# Mutating a minibinder against a Paracoccus methyltransferase

The target was a class I SAM-dependent methyltransferase from Paracoccus.

Target sequence: MDWNARFEGKTFHYGRSPAAFVRDHMVGLGQGARVLTIAEGEGRNAVWLARQGYHVTAIEPTEAGRAKALDLAARHDVKLDWRSETLDGFDWPDCSFDAALGCFFQFASPDFRSRILAGLGRSVRSGGQVFLHGFSTRQMANSSGGPKIEEQLWTVPVILAAYPRWQVIRAQDYDAVLDEGPGHSGPAALVDVIVGKPD

Starting binder sequence: MSLEEYIEKVLKAGEIGQQAFYKAIAELITFLKDRGVDTKIIKDFTLYLDSGKLTKEKFNRYVEKVRRALEAAQ

Predicted complex (target, then binder):
């Protein structure tokens, strides 16, 4: 997948607004909360998080995504710690964040996904939270986004298996109608997982 | 815990609630992965369990396939 080409042009492929999951569940982390977000793309989630008063570190390798995200951040008078890095071989920070967000990273095969999930977990402090949102295996029946490769789609138990003995705060597989730009539009099957890191 | 004990935990958790059910399946997945069971076998079995549409014949076939995969990985 050529993600840089996908983000070229003036149209935001996933829209300018945060994913509903991010808006609904990532309020109330506290002023100055340190938030890591990955596969950020065009910056829609990172910018919204920064607008809540959080210190946001965003990982996205594409220059086109960076350009759009920084423009969006400037329009909202917020700053991002934007890191133009790939996740393959990424040196994940240790216990540095209050929360980590992994939203729609379905490009990852099961092994790569497991490494990303582990990295997100290592990145948050004791008592911190990992927020995960993506397409369910039931998305195979939809055309509103995500890969047509079942192993890259999620079930709740597969995602929870990355976090043995963590507190399960939210775990749902559900239907919704997405309105998140051309890339995420229409009926969708989604997975939410929110877990808390034990002391 | 044995494979059979993990499976029984999943079935009992299904009677308790959806979150308990998901967590029990996640524990089963971890158990199988830690013992080197092929990821496709784990996926197929745990998707079947998650479906909630169990029949005696399919259930027994899946359990036997997983048991053989555990033995082969040992």
């Amino acid at each position: 997948m050529d993600w840089n080409a996908r983000f070229e042009g003036k149209t935001f492929h996933y829209g300018r607004s945060p994913a509903a999951f991010v808006r609904d569940h990532m309020v109330g982390l506290g002023q100055g909360a340190r938030v890591l977000t990955i596969a950020e793309g065009e910056g829609r989630n990172a910018v919204w998080l920064a607008r809540q008063g959080y210190h946001v570190t965003a990982i996205e390798p594409t220059e086109a995504g960076r350009a759009k995200a920084l423009d969006l951040a400037a329009r909202h008078d917020v700053k991002l710690d934007w890191r133009s890095e790939t996740l393959d071989g990424f040196d994940w920070p240790d216990c540095s964040f209050d929360a980590a967000l992994g939203c729609f990273f379905q490009f990852a095969s099961p092994d790569f996904r497991s490494r990303i999930l582990a990295g997100l977990g290592r990145s948050v402090r004791s008592g911190g939270q990992v927020f995960l949102h993506g397409f369910s295996t039931r998305q195979m029946a939809n055309s509103s986004g995500g890969p047509k490769i079942e192993e890259q789609l999620w079930t709740v138990p597969v995602i929870l298996a990355a976090y043995p003995r963590w507190q399960v705060i939210r775990a749902q597989d559900y239907d919704a109608v997405l309105d998140e730009g051309p890339g995420h539009s229409g009926p969708a099957a989604l997975v939410d997982v929110i877990v808390g890191k034990p002391d | 815990m044995s494979l059979e004990e993990y499976i029984e935990k999943v079935l009992k958790a299904g009677e308790i609630g959806q979150q308990a059910f998901y967590k029990a399946i996640a524990e089963l997945i971890t158990f199988l992965k830690d013992r080197g069971v092929d990821t496709k076998i784990i996926k197929d079995f745990t998707l079947y369990l998650d479906s909630g549409k169990l029949t005696k014949e399919k259930f027994n076939r899946y359990v036997e396939k997983v048991r053989r995969a555990l033995e082969a990985a040992q």

Every structure and outcome described here was computed, and none was measured in a laboratory.

Round 1. Two mutations in the binder's second helix, alanine 26 to valine and isoleucine 29 to valine, gave a variant predicted to bind far worse than its parent, the best design so far. Ala26 had rested on the target's Pro157, Leu160 and Ala161, and Ile29 on Pro157, Val158 and Ala161. The variant could not be placed reliably on the target. Enlarging one side chain while shortening the other may have spoiled the fit against this nonpolar helix. The starting design remained the parent.

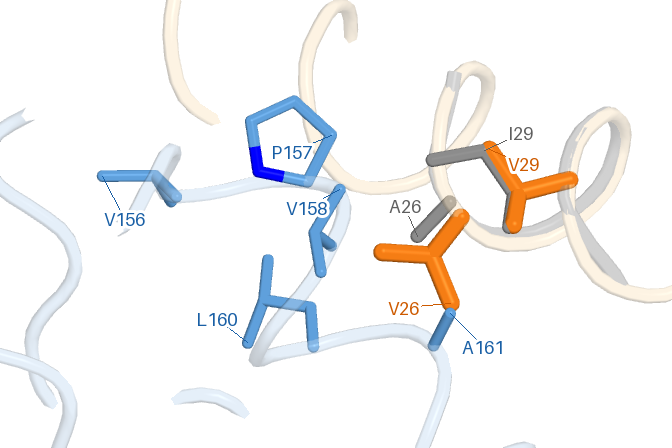
Alanine 26 to valine and isoleucine 29 to valine, overlaid on the parent's pose near target Pro157 and Ala161, with old side chains gray, new ones orange and target residues blue. Only one of the repeated predictions is pictured each time, with dashes for its possible hydrogen bonds; only those that persist from model to model count as bonds in the text.

Round 2. Mutating glutamine 19 to tryptophan, also in the second helix, made predicted binding far worse. Gln19 had packed against Val168 in a target strand and hydrogen-bonded to its backbone. With tryptophan, no dependable pose emerged. A bulky, rigid ring probably could not replace a slender amide at the strand's edge, and the mutation was dropped.

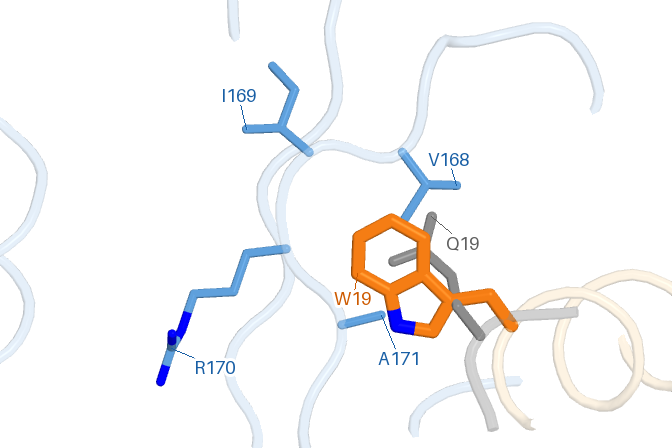
Glutamine 19 to tryptophan beside target residues Val168 to Ala171.

Round 3. Alanine 26 to proline was combined with lysine 33 to glutamine, and the pair was predicted to bind far worse. Ala26 had sat against the target helix, whereas Lys33 only grazed the target's Ser114. The variant's position was uncertain, and it was discarded. Proline lacks the backbone NH needed in the middle of a helix, making it the likelier cause, although it was not tested alone.

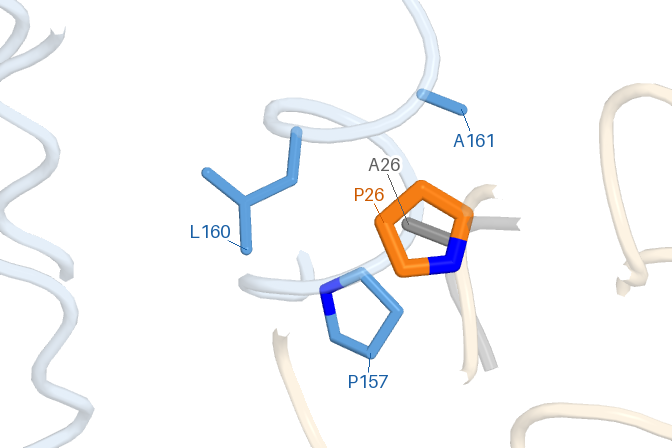
Alanine 26 to proline, overlaid on the parent's pose near target Pro157, Leu160 and Ala161.

Round 4. With isoleucine 29 to leucine as its only mutation, the binder was predicted to bind far worse. Ile29's packing on the target's Pro157, Val158 and Ala161 gave way to no well-defined arrangement. Leucine has the same size and a similar nonpolar character but branches farther from the backbone, so shape appeared to matter here. Isoleucine stayed.

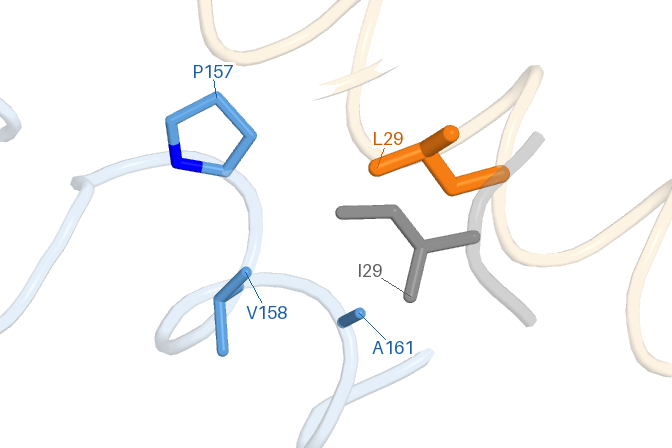
Isoleucine 29 to leucine beside target Pro157, Val158 and Ala161.

Round 5. Tyrosine 22 to asparagine, together with lysine 43 to serine, led to far worse predicted binding. Tyr22, in the second helix, had covered the target's Val156, Pro157 and Ala171, and Lys43, in the third, had formed a salt bridge with its Glu150. Neither short replacement was likely to reach as far, and no credible pose was found. Either loss could have been responsible, and neither mutation was kept.

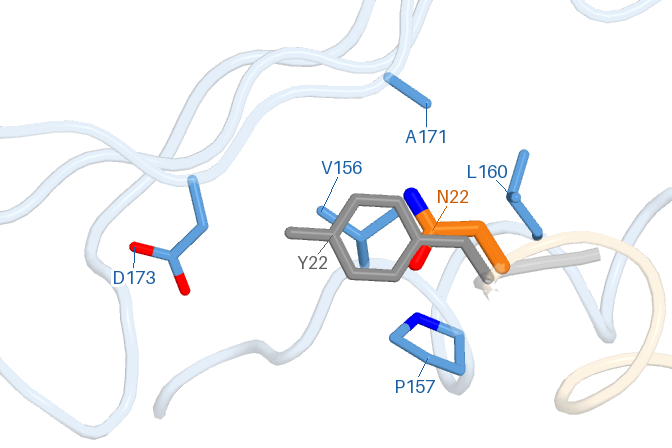
Tyrosine 22 to asparagine, overlaid on the parent's pose near target Val156, Pro157 and Ala171.

Round 6. Changing leucine 47 to serine in the third helix produced a design predicted to bind better. Leu47 had only brushed the target's Thr137, Glu150 and Thr155, and Ser47 made no lasting contact, but the binder shifted. Its Gln18 gained a hydrogen bond to the backbone of target Asp173. Its Gln19 traded packing on Val168 for packing on Arg170 and a hydrogen bond to the Ile169 backbone, while Ala26 drew away from Pro157 and Leu160. Removing a nonpolar group from polar surroundings may have let the binder settle along the target strand. This variant became the parent.

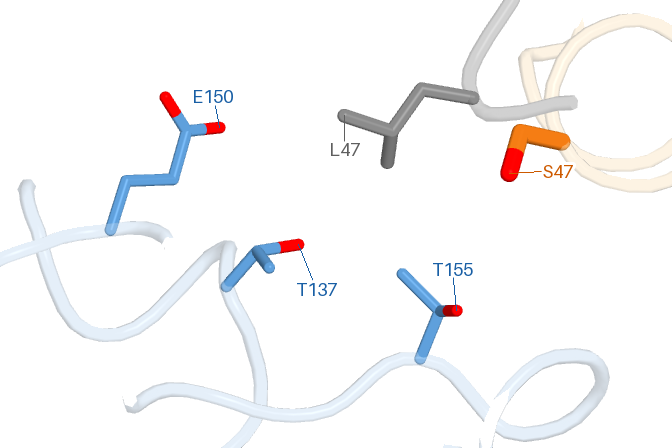
Leucine 47 to serine near target Thr137, Glu150 and Thr155.

Round 7. The mutation of lysine 33 to arginine was predicted to bind worse. In the parent, Lys33 hydrogen-bonded to the backbone of target Ala161 and packed on Pro164; arginine kept only the hydrogen bond. The binder also slid back toward its earlier arrangement, giving up the strand contacts that Gln18 and Gln19 had just gained. That shift, perhaps caused by the larger guanidinium group, was a plausible source of the decline. Lysine was retained.

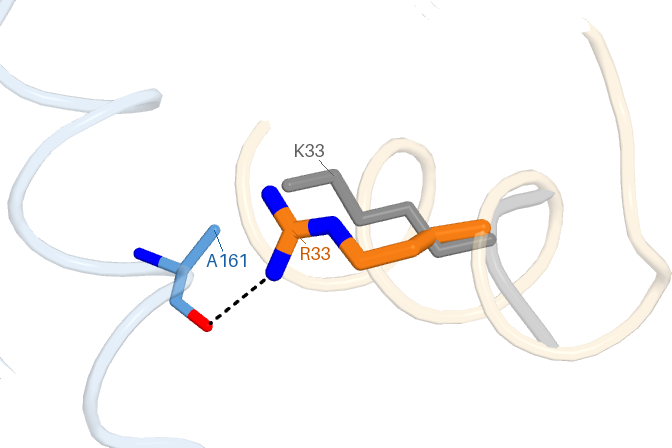
Lysine 33 to arginine near target Ala161, with the parent overlaid on the variant's pose.

Round 8. Lysine 23 to glutamate and serine 47 to asparagine together gave better predicted binding. Binder residue 23 packed on the target's Val168 both before and after its charge was reversed. Asn47, unlike serine, reached the target's loop residue Thr155, packing on it and forming a hydrogen bond, and the binder's Thr46 gained contact with Pro157. The new contacts pointed to the longer polar side chain at 47, though the pairing left this unproven. Both mutations were carried forward.

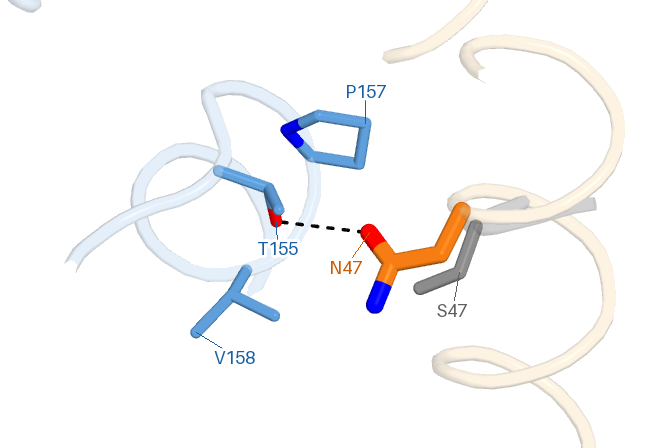
Serine 47 to asparagine beside target Thr155, Pro157 and Val158.

Round 9. A variant carrying glutamine 19 to aspartate and tyrosine 22 to isoleucine was predicted to bind far worse. Gln19 had hydrogen-bonded to the target backbone at Val168, Ile169 and Ala171, while Tyr22 lay over Val156, Pro157 and Ala171. The variant found no settled position and was set aside. Charged aspartate is shorter than glutamine and cannot donate hydrogen bonds, and isoleucine lacks tyrosine's ring and hydroxyl, so both may have contributed.

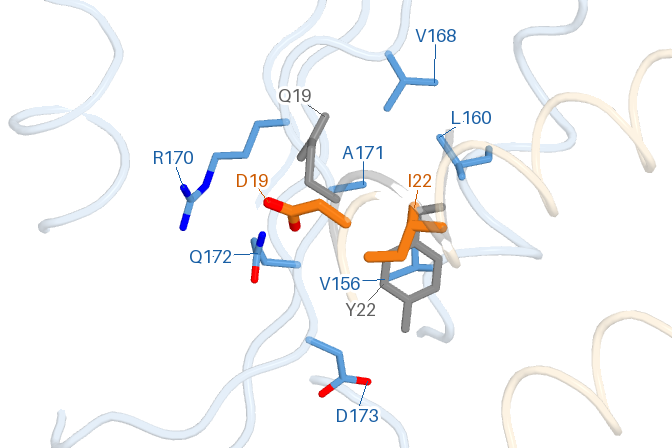
Glutamine 19 to aspartate and tyrosine 22 to isoleucine, overlaid on the parent's pose near target Val156, Val168 and Ala171.

Round 10. Lysine 43 to isoleucine was paired with asparagine 47 to glutamine, and this design was predicted to bind better. Lys43 had by now come to rest on the target's Val158; isoleucine packed on both Val158 and Ala161, a nonpolar patch that plausibly suited it better than a charged residue. Gln47 preserved the hydrogen bond and packing with Thr155. Elsewhere, the binder's Ile29 lost contact with Pro157, and its Lys33 no longer packed on Ala161. The gain could not be assigned to either mutation alone, and both passed into the new parent.

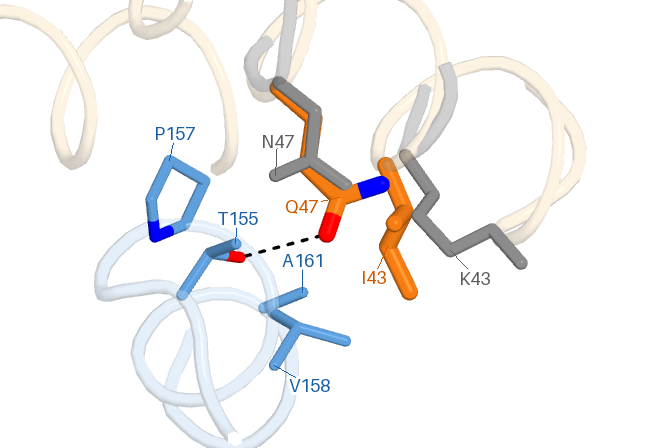
Lysine 43 to isoleucine and asparagine 47 to glutamine beside target Thr155, Val158 and Ala161.

Round 11. After glutamate 23 to histidine and threonine 46 to serine, predicted binding was far worse. The binder adopted a different pose, in which residue 23 left the target's Val168 to pack on Arg165 and hydrogen-bond to the Trp166 backbone. Ser46 still touched Pro157, as threonine had, and added a hydrogen bond to Thr155. These new bonds apparently did not make up for abandoning the parent's arrangement, and the parent was kept.

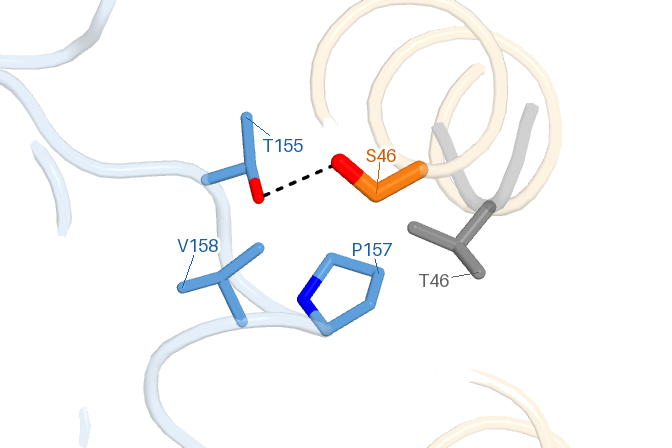
Threonine 46 to serine near target Thr155, Pro157 and Val158, with the parent overlaid on the variant's pose.

Round 12. Glutamate 23 to tyrosine with alanine 26 to isoleucine was predicted to bind far worse. Like histidine, Tyr23 turned from the target's Val168 to Arg165 and the Trp166 backbone. Ala26 had only skimmed Leu160 and Val168, whereas isoleucine packed on Leu160, Ala161 and Pro164. The binder shifted and gained some nonpolar packing, but Gln18 lost its hydrogen bond to Asp173, and Gln19 its contacts with Ile169 and Arg170. The added bulk seemed to pry the binder from its place on the strand, and the variant was dropped.

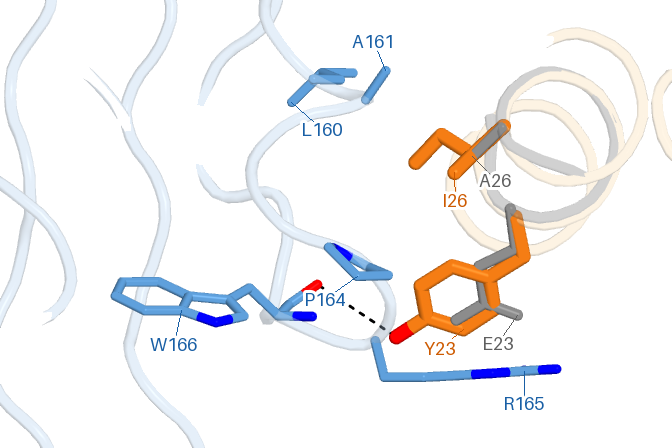
Glutamate 23 to tyrosine and alanine 26 to isoleucine near target Leu160, Ala161, Arg165 and Trp166, with the parent overlaid on the variant's pose.

Round 13. Reverting glutamate 23 to lysine left predicted binding about the same. Both side chains packed on the target's Val168, presumably through their methylene groups, so the sign of the charge seemed unimportant. This also suggested that Asn47 had supplied the gain in round 8, although the background now differed. Glu23 stayed in the parent.

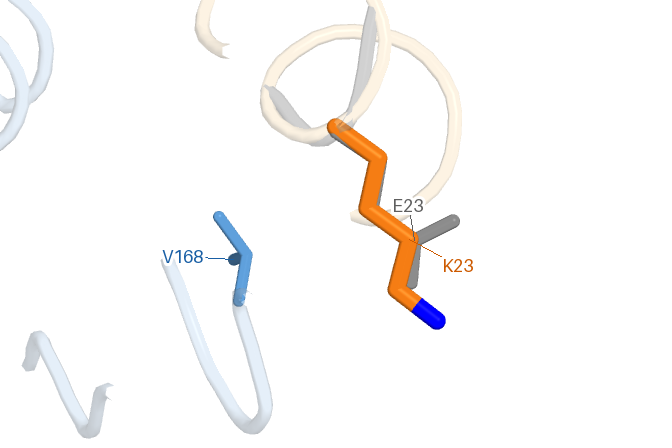
Glutamate 23 to lysine beside target Val168.

Round 14. With lysine 33 to glutamine and isoleucine 43 to leucine, the design was predicted to bind about as well as the parent. Gln33 exchanged lysine's packing on target Pro164 for a hydrogen bond to the Ala161 backbone, and Leu43 kept Val158 but lost Ala161. The binder's Ile29 moved from Leu160 to Pro157, which Gln47 also reached. Small gains and losses may have cancelled, and the Pro164 contact appeared dispensable. Neither mutation was adopted.

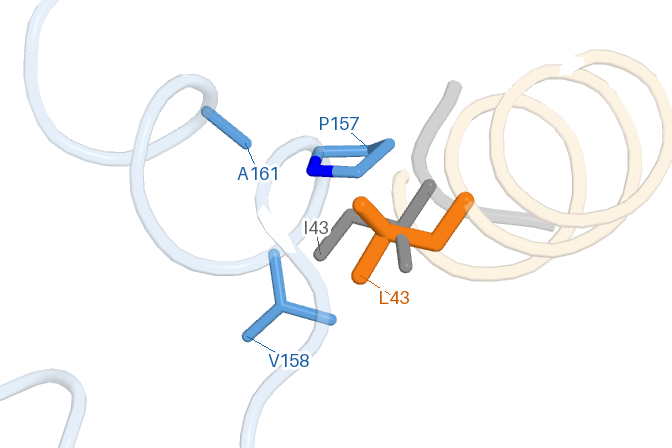
Isoleucine 43 to leucine beside target Pro157, Val158 and Ala161.

Round 15. Introducing isoleucine 25 to lysine and threonine 30 to serine in the second helix resulted in far worse predicted binding. Ile25 had packed on the target's Pro157, while Thr30 had packed on Arg165 and hydrogen-bonded to its backbone. The variant could not be docked with any certainty and was discarded. A charge beside the nonpolar proline ring may have been costly, as may the loss of threonine's methyl group.

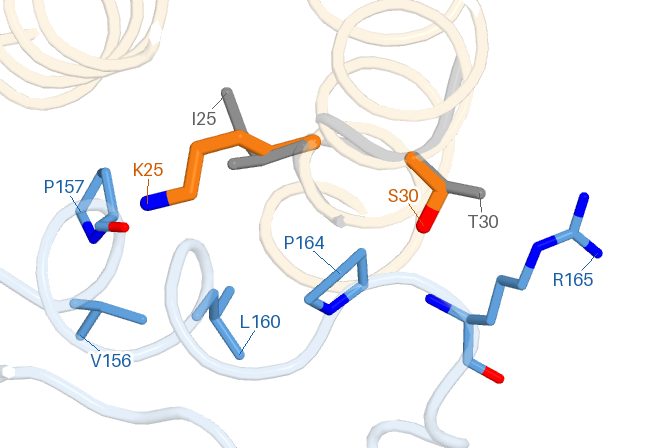
Isoleucine 25 to lysine and threonine 30 to serine, overlaid on the parent's pose near target Pro157 and Arg165.

Round 16. Aspartate 34 to glutamate made little difference to predicted binding. Asp34, in the second helix, had formed a salt bridge with the target's Arg165, which the longer glutamate touched only lightly. The salt bridge therefore seemed to contribute little, as is common for ion pairs exposed to water. The parent kept aspartate.

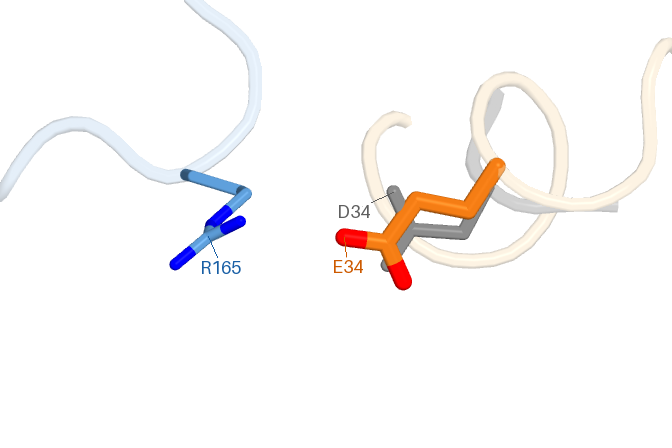
Aspartate 34 to glutamate beside target Arg165.

Round 17. The single mutation tyrosine 22 to phenylalanine was predicted to bind far worse. Tyr22 had packed on the target's Val156, Pro157 and Ala171, and with only its hydroxyl removed the binder had no trustworthy pose. The contacts did not explain this, since phenylalanine could in principle pack the same way and no hydrogen bond had been seen for the hydroxyl. Tyrosine was retained.

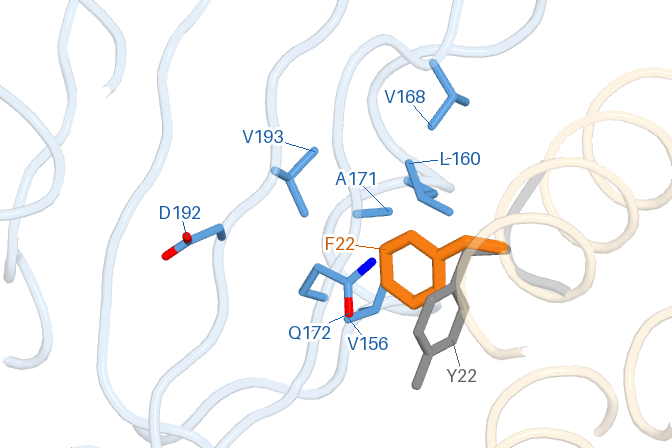
Tyrosine 22 to phenylalanine, overlaid on the parent's pose near target Val156, Leu160 and Ala171.

The best design overall came from round 10 and differed from the start by lysine 23 to glutamate, lysine 43 to isoleucine and leucine 47 to glutamine. It had a confidently modelled interface and was predicted to bind far better than the starting design.

Final binder sequence: MSLEEYIEKVLKAGEIGQQAFYEAIAELITFLKDRGVDTKIIIDFTQYLDSGKLTKEKFNRYVEKVRRALEAAQ

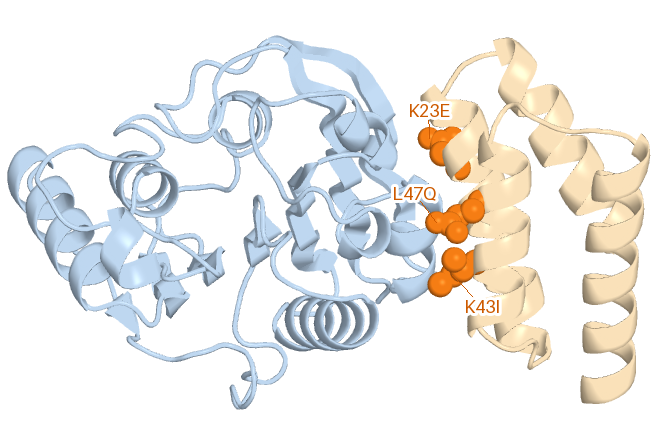
The final complex, with the target pale blue, the binder pale orange and the side chains that differ from the start as orange spheres.

The predictions favored a binder that combined nonpolar packing on the target helix around Pro157 and Ala161 with hydrogen bonds to the strand running from Val168 to Asp173. On the binder's second helix, this meant glutamines at 18 and 19 for the strand backbone, tyrosine at 22, and isoleucines at 25 and 29 for the target helix, with Thr30 against the Arg165 loop. On the third helix, they favored a branched nonpolar residue at 43 over target Val158 and a polar amide at 47 to meet Thr155, with Thr46 and Asp50 resting on Pro157. There was some latitude for lysine or glutamate at binder position 23, lysine or glutamine at 33, and either acid at 34.

The predictions disfavored tryptophan at binder position 19, arginine at 33, and even the conservative substitutions of phenylalanine at 22 and leucine at 29. Variants with a ring at 23, anything other than alanine at 26, or lysine at 25 also fared badly, although each carried a second mutation. Above all, extra contacts did not pay when they came with a shift that cost Gln18 and Gln19 their hydrogen bonds to the target's Asp173 and Ile169.